Designing a nanobody against the mRNA interferase HigB

The target, HigB: MRVISKKALLDFIKRHPGARSALLTWYSLAQACLAYGYNDLKQTFAGVDYVPPQYTVFDVGGNRFRIVAAIHYNRQSIFVRHVMTHAEYDLWTRKNLNS

The starting nanobody: DVQLVESGGGLVQAGGSLRVSCAASGRTDEISAMGWFRQAPGKEREFVAAIRWRSGSTYYADSVKGRFTISRDSAKNTVYLQMNSLKPEDTAVYYCAADVLFESINLEYEDAYDYWGQGTQVTVSS

The two are predicted to dock like this:
Amino acid sequence: MRVISKKALLDFIKRHPGARSALLTWYSLAQACLAYGYNDLKQTFAGVDYVPPQYTVFDVGGNRFRIVAAIHYNRQSIFVRHVMTHAEYDLWTRKNLNS
Amino acid sequence: DVQLVESGGGLVQAGGSLRVSCAASGRTDEISAMGWFRQAPGKEREFVAAIRWRSGSTYYADSVKGRFTISRDSAKNTVYLQMNSLKPEDTAVYYCAADVLFESINLEYEDAYDYWGQGTQVTVSS
Repeated sequence: MRVISKKALLDFIKRHPGARSALLTWYSLAQACLAYGYNDLKQTFAGVDYVPPQYTVFDVGGNRFRIVAAIHYNRQSIFVRHVMTHAEYDLWTRKNLNS
Repeated sequence: DVQLVESGGGLVQAGGSLRVSCAASGRTDEISAMGWFRQAPGKEREFVAAIRWRSGSTYYADSVKGRFTISRDSAKNTVYLQMNSLKPEDTAVYYCAADVLFESINLEYEDAYDYWGQGTQVTVSS
């Protein structure tokens, strides 16, 4: 699938250099992945959840980091919305998903 | 960050040749590929050519195959586009682009590239 855009990944690595290896691995898997729905993703990504109404959240780097994406399966595109530490993601969910 | 500066654009007669260059500066150690795109007036920007930095593998749009050659000088962090047998249809602003850190599978798409130059005008007169 196409990953759009890498800018969020690059910016996160500047703030958190320890994420470099995990994000490189995630990016490689995401590009090679052919998925036509959330259930197909779960066969490639063990740490992935669907979060209504339109988010898919990837657990990367041994649960240290989260990638929040919007996925357009018909276009084979993954739109990276946020890249966060586990703690940042917990704050984000309180502000954005449960309200 | 990476800064890209194109040079070598200009006016050339049909059938002529021109070489454009793009020098990368800043954090260039993580460049994985560089490419050329072009945009003619009133048209969408289109892929021209790309080169993978480590392997040297090259990719061309069908419209330029056999006429254009992309090459690199890794020591200078510079990519070149040699344009031969130029046609009026090649008239465009030529943009340099760099794919950094994350190695993109499909180099013909604009979203594969993280940094862009300002462009250099190439005009082919008939």

The site combines helical target residues (K6, L9, L10, I13, K14, R20, L23, L24, Y27 and Q31) with strand residues (R2, V3 and I4). The nanobody meets it mainly through its CDR3 loop. Numbering runs sequentially along each chain, without an antibody numbering scheme. All structures and binding effects here are computed, and none has been measured.

Each candidate carries replacements in the nanobody and is compared with the parent, the best design so far. Replaced residues lie in CDR3 unless noted.

What does E30D/S104K do? E30, in CDR1, forms a salt bridge with target R20, while S104 hydrogen-bonds to target K6 and Y27.

Result: The pair is predicted to weaken binding, and no reliable pose emerges. The shorter aspartate may struggle to reach R20, or the new lysine may repel K6.

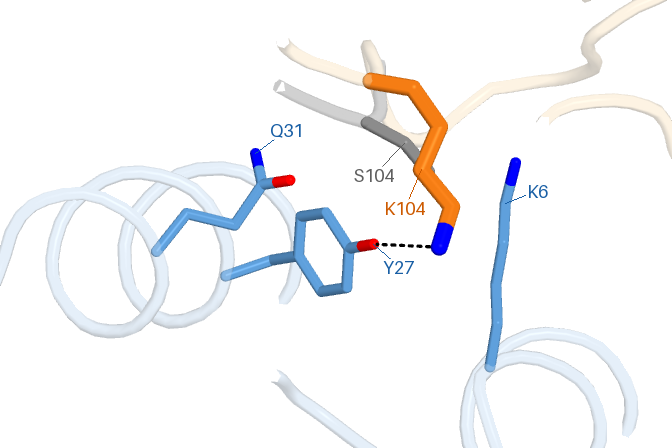
S104K near target K6, Y27 and Q31, with the old side chain gray, the new one orange and target residues blue. Here and below, any dashes link polar atoms that lie close in one sampled model; the description keeps to bonds found in a majority of the models.

How does F102Y/Y109F fare? F102 lies against target K6, L9, L10, I13, L23, L24 and Y27, with a backbone hydrogen bond to K6. Y109 rests on target R2.

Result: Predicted binding weakens sharply, leaving the pose uncertain. A hydroxyl may be unwelcome in the largely nonpolar pocket around 102, though Y109F could contribute.

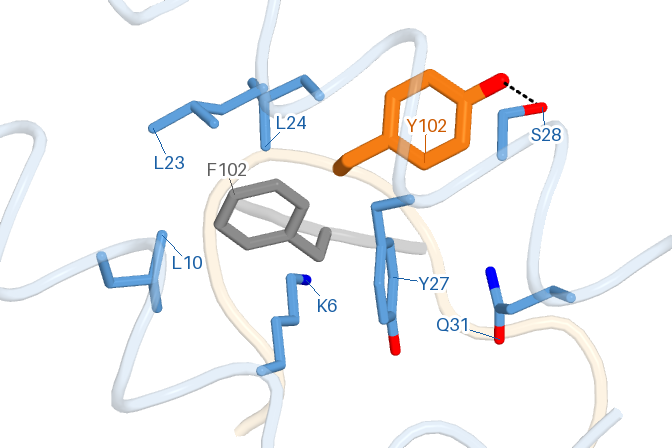
F102Y among target K6, L10, L23, L24 and Y27.

What about L101Q/F102H? L101 touches target L10 and L24, beside the pocket holding F102.

Result: A large loss of binding is predicted, with no dependable pose. Both side chains become more polar, probably a poor match for the target's leucines.

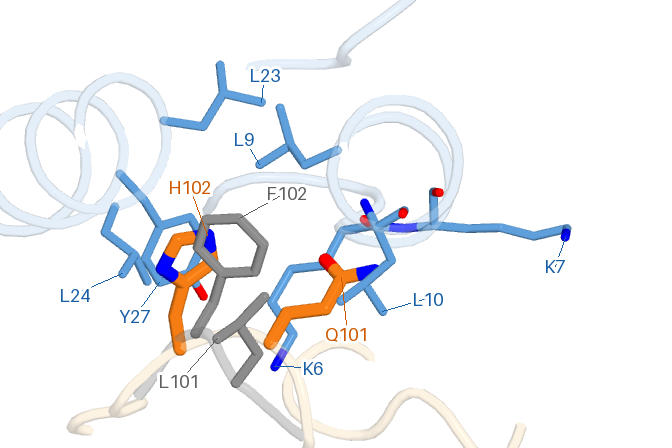
L101Q/F102H, overlaid on the parent's pose, near target L9, L10, L23 and L24.

What follows from V100E/F102L? V100 only grazes target K6 and L10, while F102 occupies the pocket.

Result: These replacements are predicted to weaken binding, and the pose is unresolved. Leucine may fill the pocket less well than a ring, but the added charge could also matter.

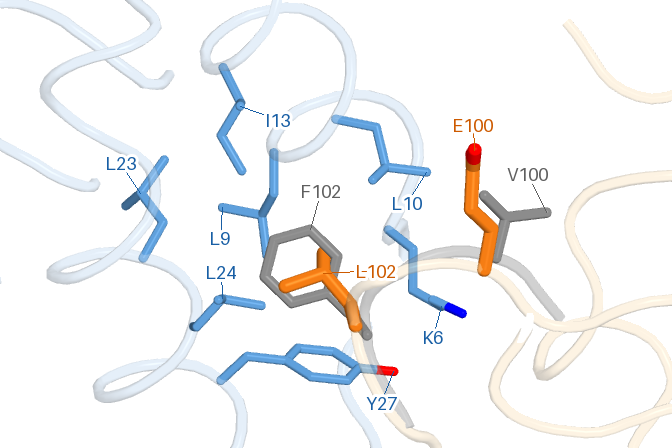
V100E/F102L near target K6, L10, I13 and Y27.

What happens with I105S? I105 leans on target Q31 and shares a backbone hydrogen bond with it.

Result: I105S is predicted to strengthen binding and joins the parent. Serine keeps the backbone bond and adds a side-chain hydrogen bond to Q31, which likely suits that polar amide better than nonpolar contact alone. Elsewhere, nanobody D114 stops packing against target K6.

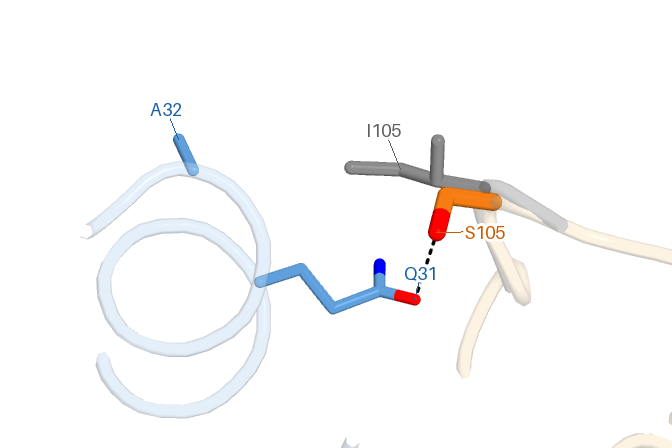
I105S beside target Q31 and A32.

How does F102Y/A112S compare? F102 sits in the pocket, and A112 has a backbone hydrogen bond with target K6.

Result: Modelled binding is much weaker, without a trustworthy pose. Tyrosine at 102 has now accompanied large losses with different partners, which casts suspicion on its hydroxyl without isolating it.

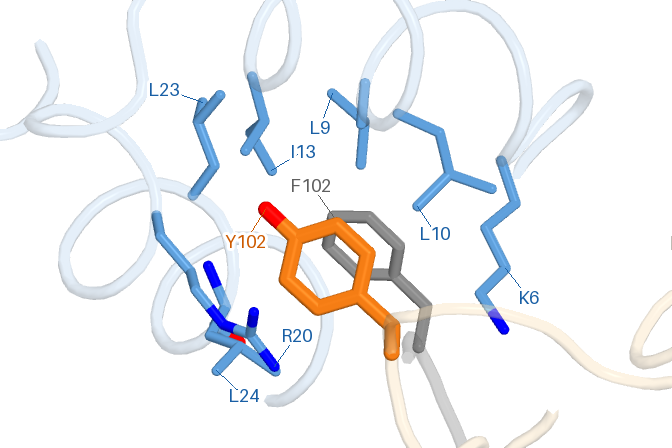
F102Y among target L9, L10, I13, L23 and L24.

What does D111Q do on its own? D111 forms a salt bridge with target R2.

Result: It is predicted to weaken binding greatly, and no clear pose remains. Glutamine can hydrogen-bond but is neutral, so the negative charge facing R2 probably matters.

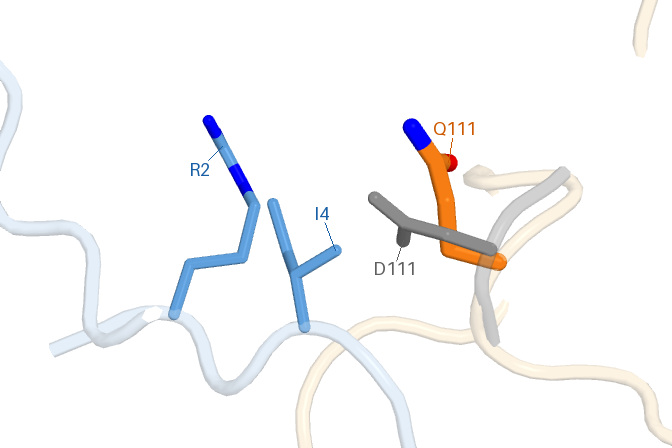
D111Q near target R2 and I4.

And F102T? This puts a small, hydroxyl-bearing side chain where the ring meets the target's leucines and Y27.

Result: Predicted binding falls steeply, and the nanobody cannot be placed reliably. Threonine likely leaves much of the pocket empty.

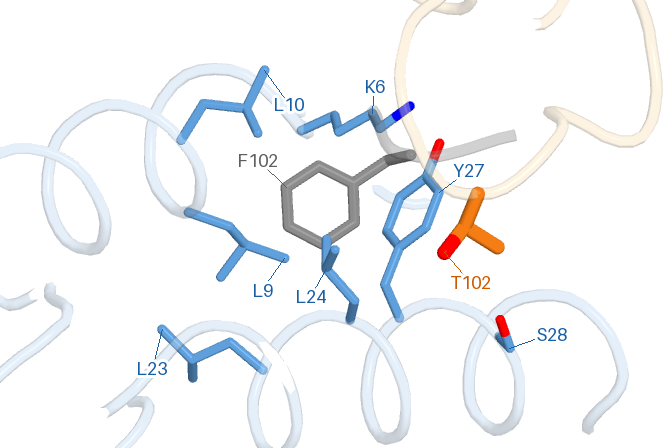
F102T among target L9, L10, L23, L24 and Y27.

What comes of L101E/D111Q? L101 contacts the nonpolar patch at target L10, and D111 pairs with target R2.

Result: The candidate is predicted to bind far more weakly, with an uncertain pose. D111Q alone already brings a large loss, so little can be inferred about glutamate at 101.

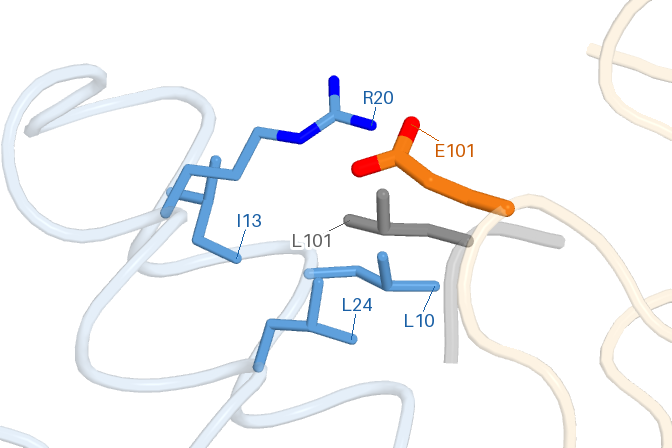
L101E near target L10, I13, R20 and L24.

How does V100A/S104T fare? V100 lightly brushes target K6 and L10, and S104 hydrogen-bonds to K6 and target Y27.

Result: This pair is predicted to weaken binding. Both positions keep their contacts, but nanobody F102 loses its backbone bond to K6. A small shift of the loop is possible, though the contacts offer no firm explanation.

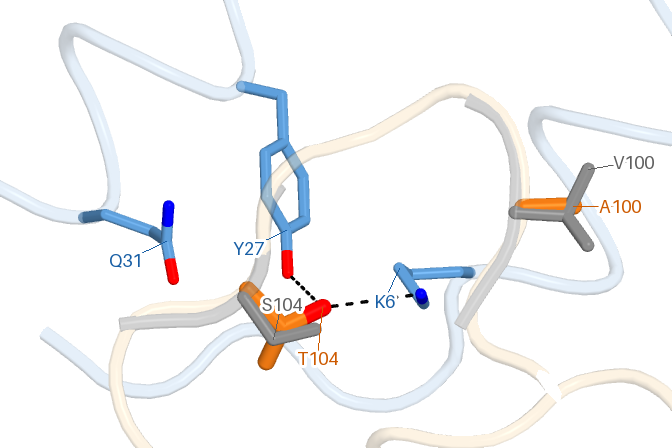
V100A/S104T, with target K6, Y27 and Q31 drawn.

What about F102K? A flexible, positively charged chain replaces the ring lying against target K6 and the leucines.

Result: A severe weakening is predicted, and no convincing pose appears. Burying a charge among leucines, next to another lysine, is probably costly.

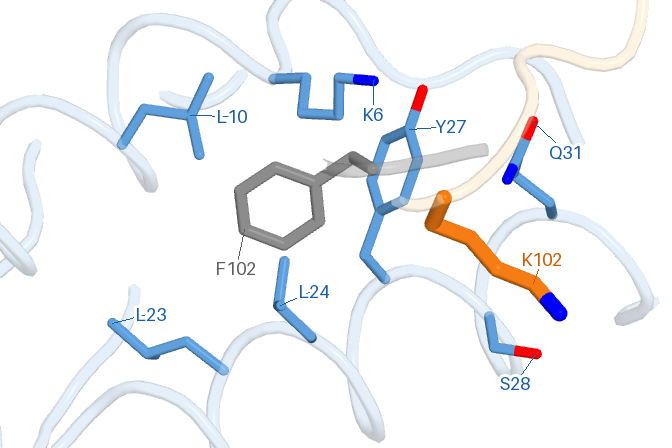
F102K among target K6, L10, L23, L24 and Y27.

What does E103Y/S105T change? E103 and S105 both have backbone hydrogen bonds with target Q31, and S105 also bonds through its hydroxyl.

Result: Predicted binding is essentially unchanged, so the parent stays. These bonds survive and T105 adds packing on Q31, while nanobody F102 loses its backbone bond to target K6. Threonine presumably fits because it retains a hydroxyl.

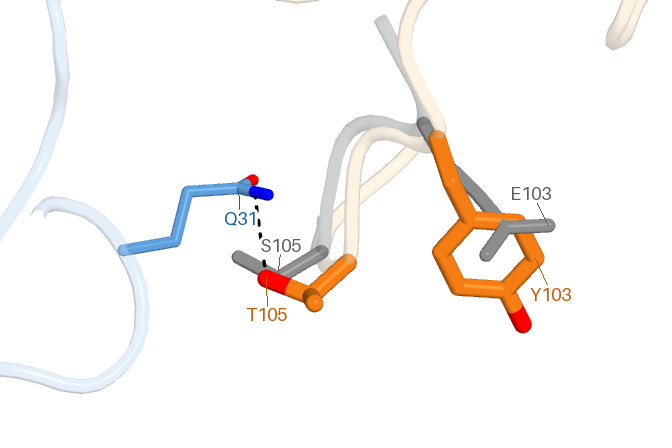
E103Y/S105T beside target Q31.

How does Y109D compare? The ring of Y109 lies against target R2.

Result: Y109D is predicted to weaken binding, although it forms a salt bridge with R2. Nanobody S104 also loses its hydrogen bond to target Y27. With nanobody D111 already offering a charge, R2 may gain more from a flat ring than from another acid.

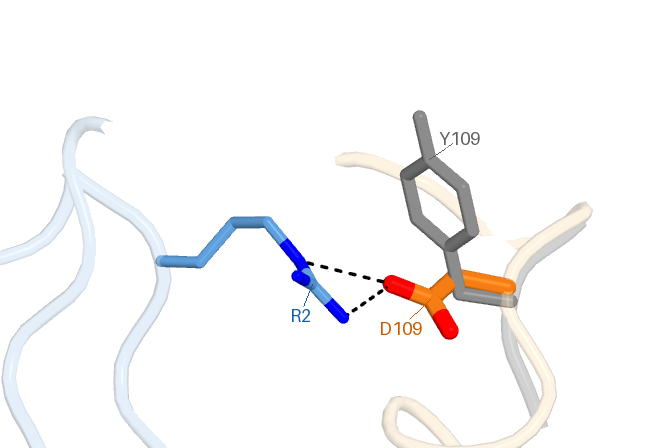
Y109D beside target R2.

What happens with A112Y/D114E? A112 has a backbone bond with target K6, while D114 forms a salt bridge to K6 and touches target L10.

Result: Binding is predicted to weaken, and the pose becomes unreliable. Both side chains grow, so either could crowd the arrangement around K6.

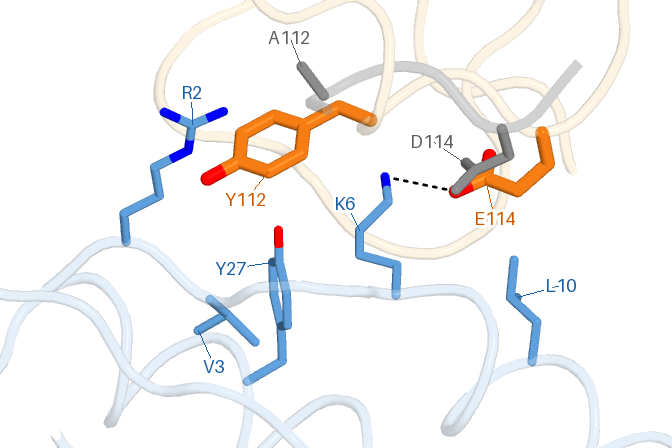
A112Y/D114E near target R2, V3, K6, L10 and Y27.

What about F102L/D111E? F102 fills the pocket, and D111 pairs with target R2. Each replacement preserves the broad chemical character.

Result: The computed loss of binding is large, with no settled pose. Shape and reach may matter as well as chemistry, though the two effects cannot be separated.

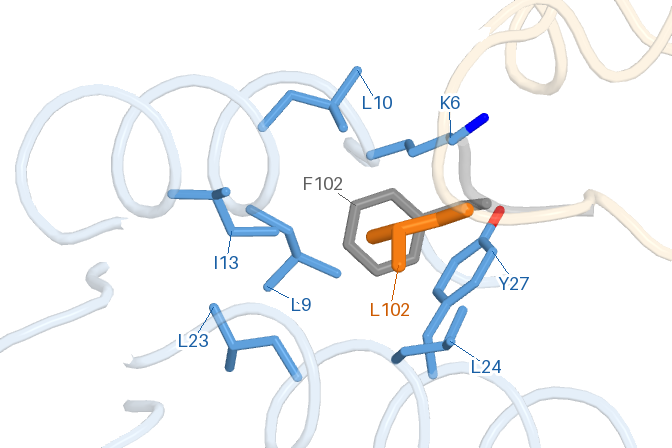
F102L among target L9, L10, I13, L23, L24 and Y27.

What does S104V/Y109W do? S104 hydrogen-bonds to target K6 and Y27, and Y109 rests on target R2.

Result: Together they are predicted to strengthen binding, and both enter the parent. V104 trades the hydrogen bonds for packing on K6, and W109 stays against R2. Nanobody V100 now packs on target L10, while L101 loses target L24, and F102 loses target I13 and its backbone bond to K6. A broader ring against arginine, or valine against lysine's hydrocarbon stem, could explain the gain.

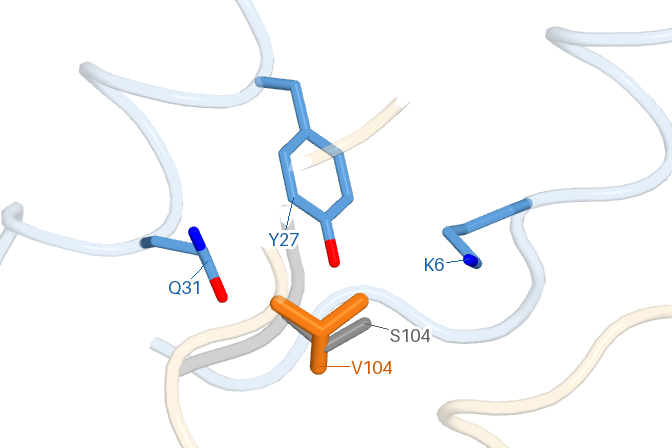
S104V near target K6, Y27 and Q31.

How does L101V/E103Y fare? In this parent, L101 touches target L10 and R20, and E103 has a backbone bond with target Q31.

Result: Stronger binding is predicted, and both replacements carry forward. V101 keeps only the L10 contact, Y103 retains the backbone bond, and nanobody F102 regains target I13. The smaller valine may let that ring settle better, but neither replacement is tested alone.

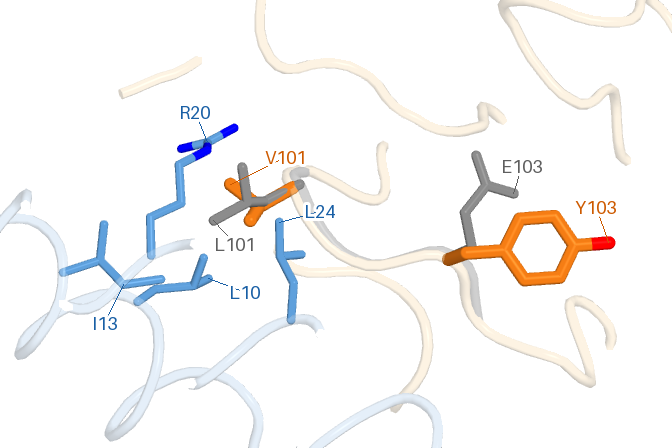
L101V/E103Y, with target L10, I13, R20 and L24 drawn.

What if V104S/S105I restores two starting residues? V104 packs on target K6, and S105 bonds to target Q31 through both backbone and side chain.

Result: The reversal is predicted to weaken binding substantially. S104 recovers its bonds to K6 and target Y27, and nanobody F102 gains target L23, but I105 swaps the side-chain bond to Q31 for packing. That fits the earlier preference for serine at 105, although losing valine may also contribute.

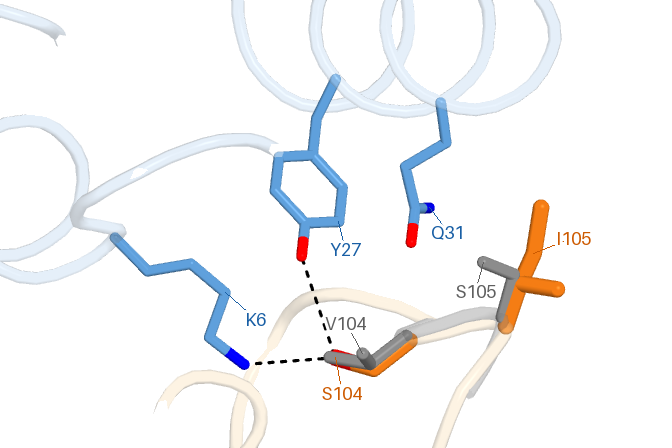
V104S/S105I near target K6, Y27 and Q31.

What follows from V104I/D111E? V104 rests on target K6, and D111 pairs with target R2. Each side chain gains a carbon.

Result: Predicted binding drops markedly. I104 packs on target Y27 instead of K6, E111 keeps the salt bridge and adds packing on R2, and nanobody V100 gains a backbone bond with K6. The contacts do not readily explain the loss, but the longer side chains may strain the loop.

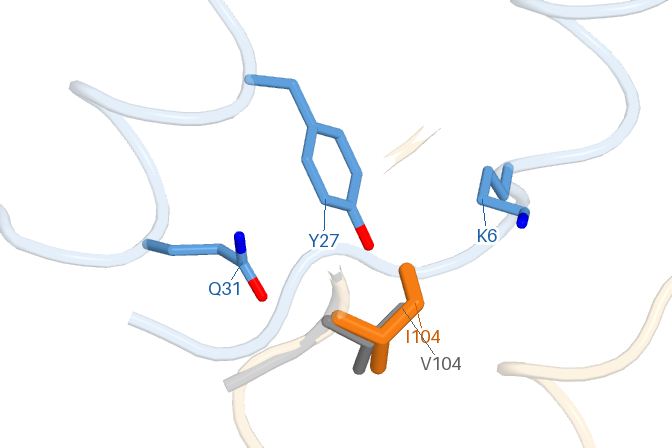
V104I near target K6, Y27 and Q31.

The best design overall carries L101V/E103Y/S104V/I105S/Y109W. It is predicted to bind far more strongly than the starting nanobody, and its interface is modelled with confidence.

Its sequence: DVQLVESGGGLVQAGGSLRVSCAASGRTDEISAMGWFRQAPGKEREFVAAIRWRSGSTYYADSVKGRFTISRDSAKNTVYLQMNSLKPEDTAVYYCAADVVFYVSNLEWEDAYDYWGQGTQVTVSS

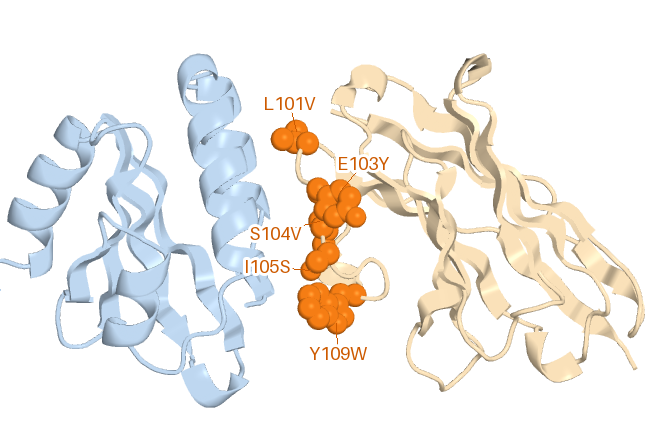
The final complex, with HigB pale blue, the nanobody pale orange and side chains that differ from the start shown as orange spheres.

The predictions favor phenylalanine at nanobody position 102, in the pocket formed by target K6, L9, L10, I13, L24 and Y27. Every candidate replacing it fares worse, though only threonine and lysine are tested alone. At target R2, they favor aspartate at 111 together with an aromatic ring at 109, tryptophan in the best design. At target Q31, they favor a small hydroxyl-bearing residue at 105, alongside backbone bonds from 103 and 105.

Compact valines at nanobody positions 100 and 101 cover target L10, and another at 104 meets target K6, though the evidence for each comes from paired replacements. Nanobody D99 and D114 form salt bridges with K6, and A112 adds a backbone bond. Framework D1 and CDR1 E30 pair with target K14 and R20. None of these supporting residues is tested alone.

The predictions argue against small polar or charged side chains at nanobody position 102, neutralizing 111, an acid at 109 and isoleucine at 105. They also suggest caution about lengthening the acids at 111 and 114, or enlarging 104 beyond valine. An added salt bridge or hydrogen bond does not by itself mean stronger predicted binding.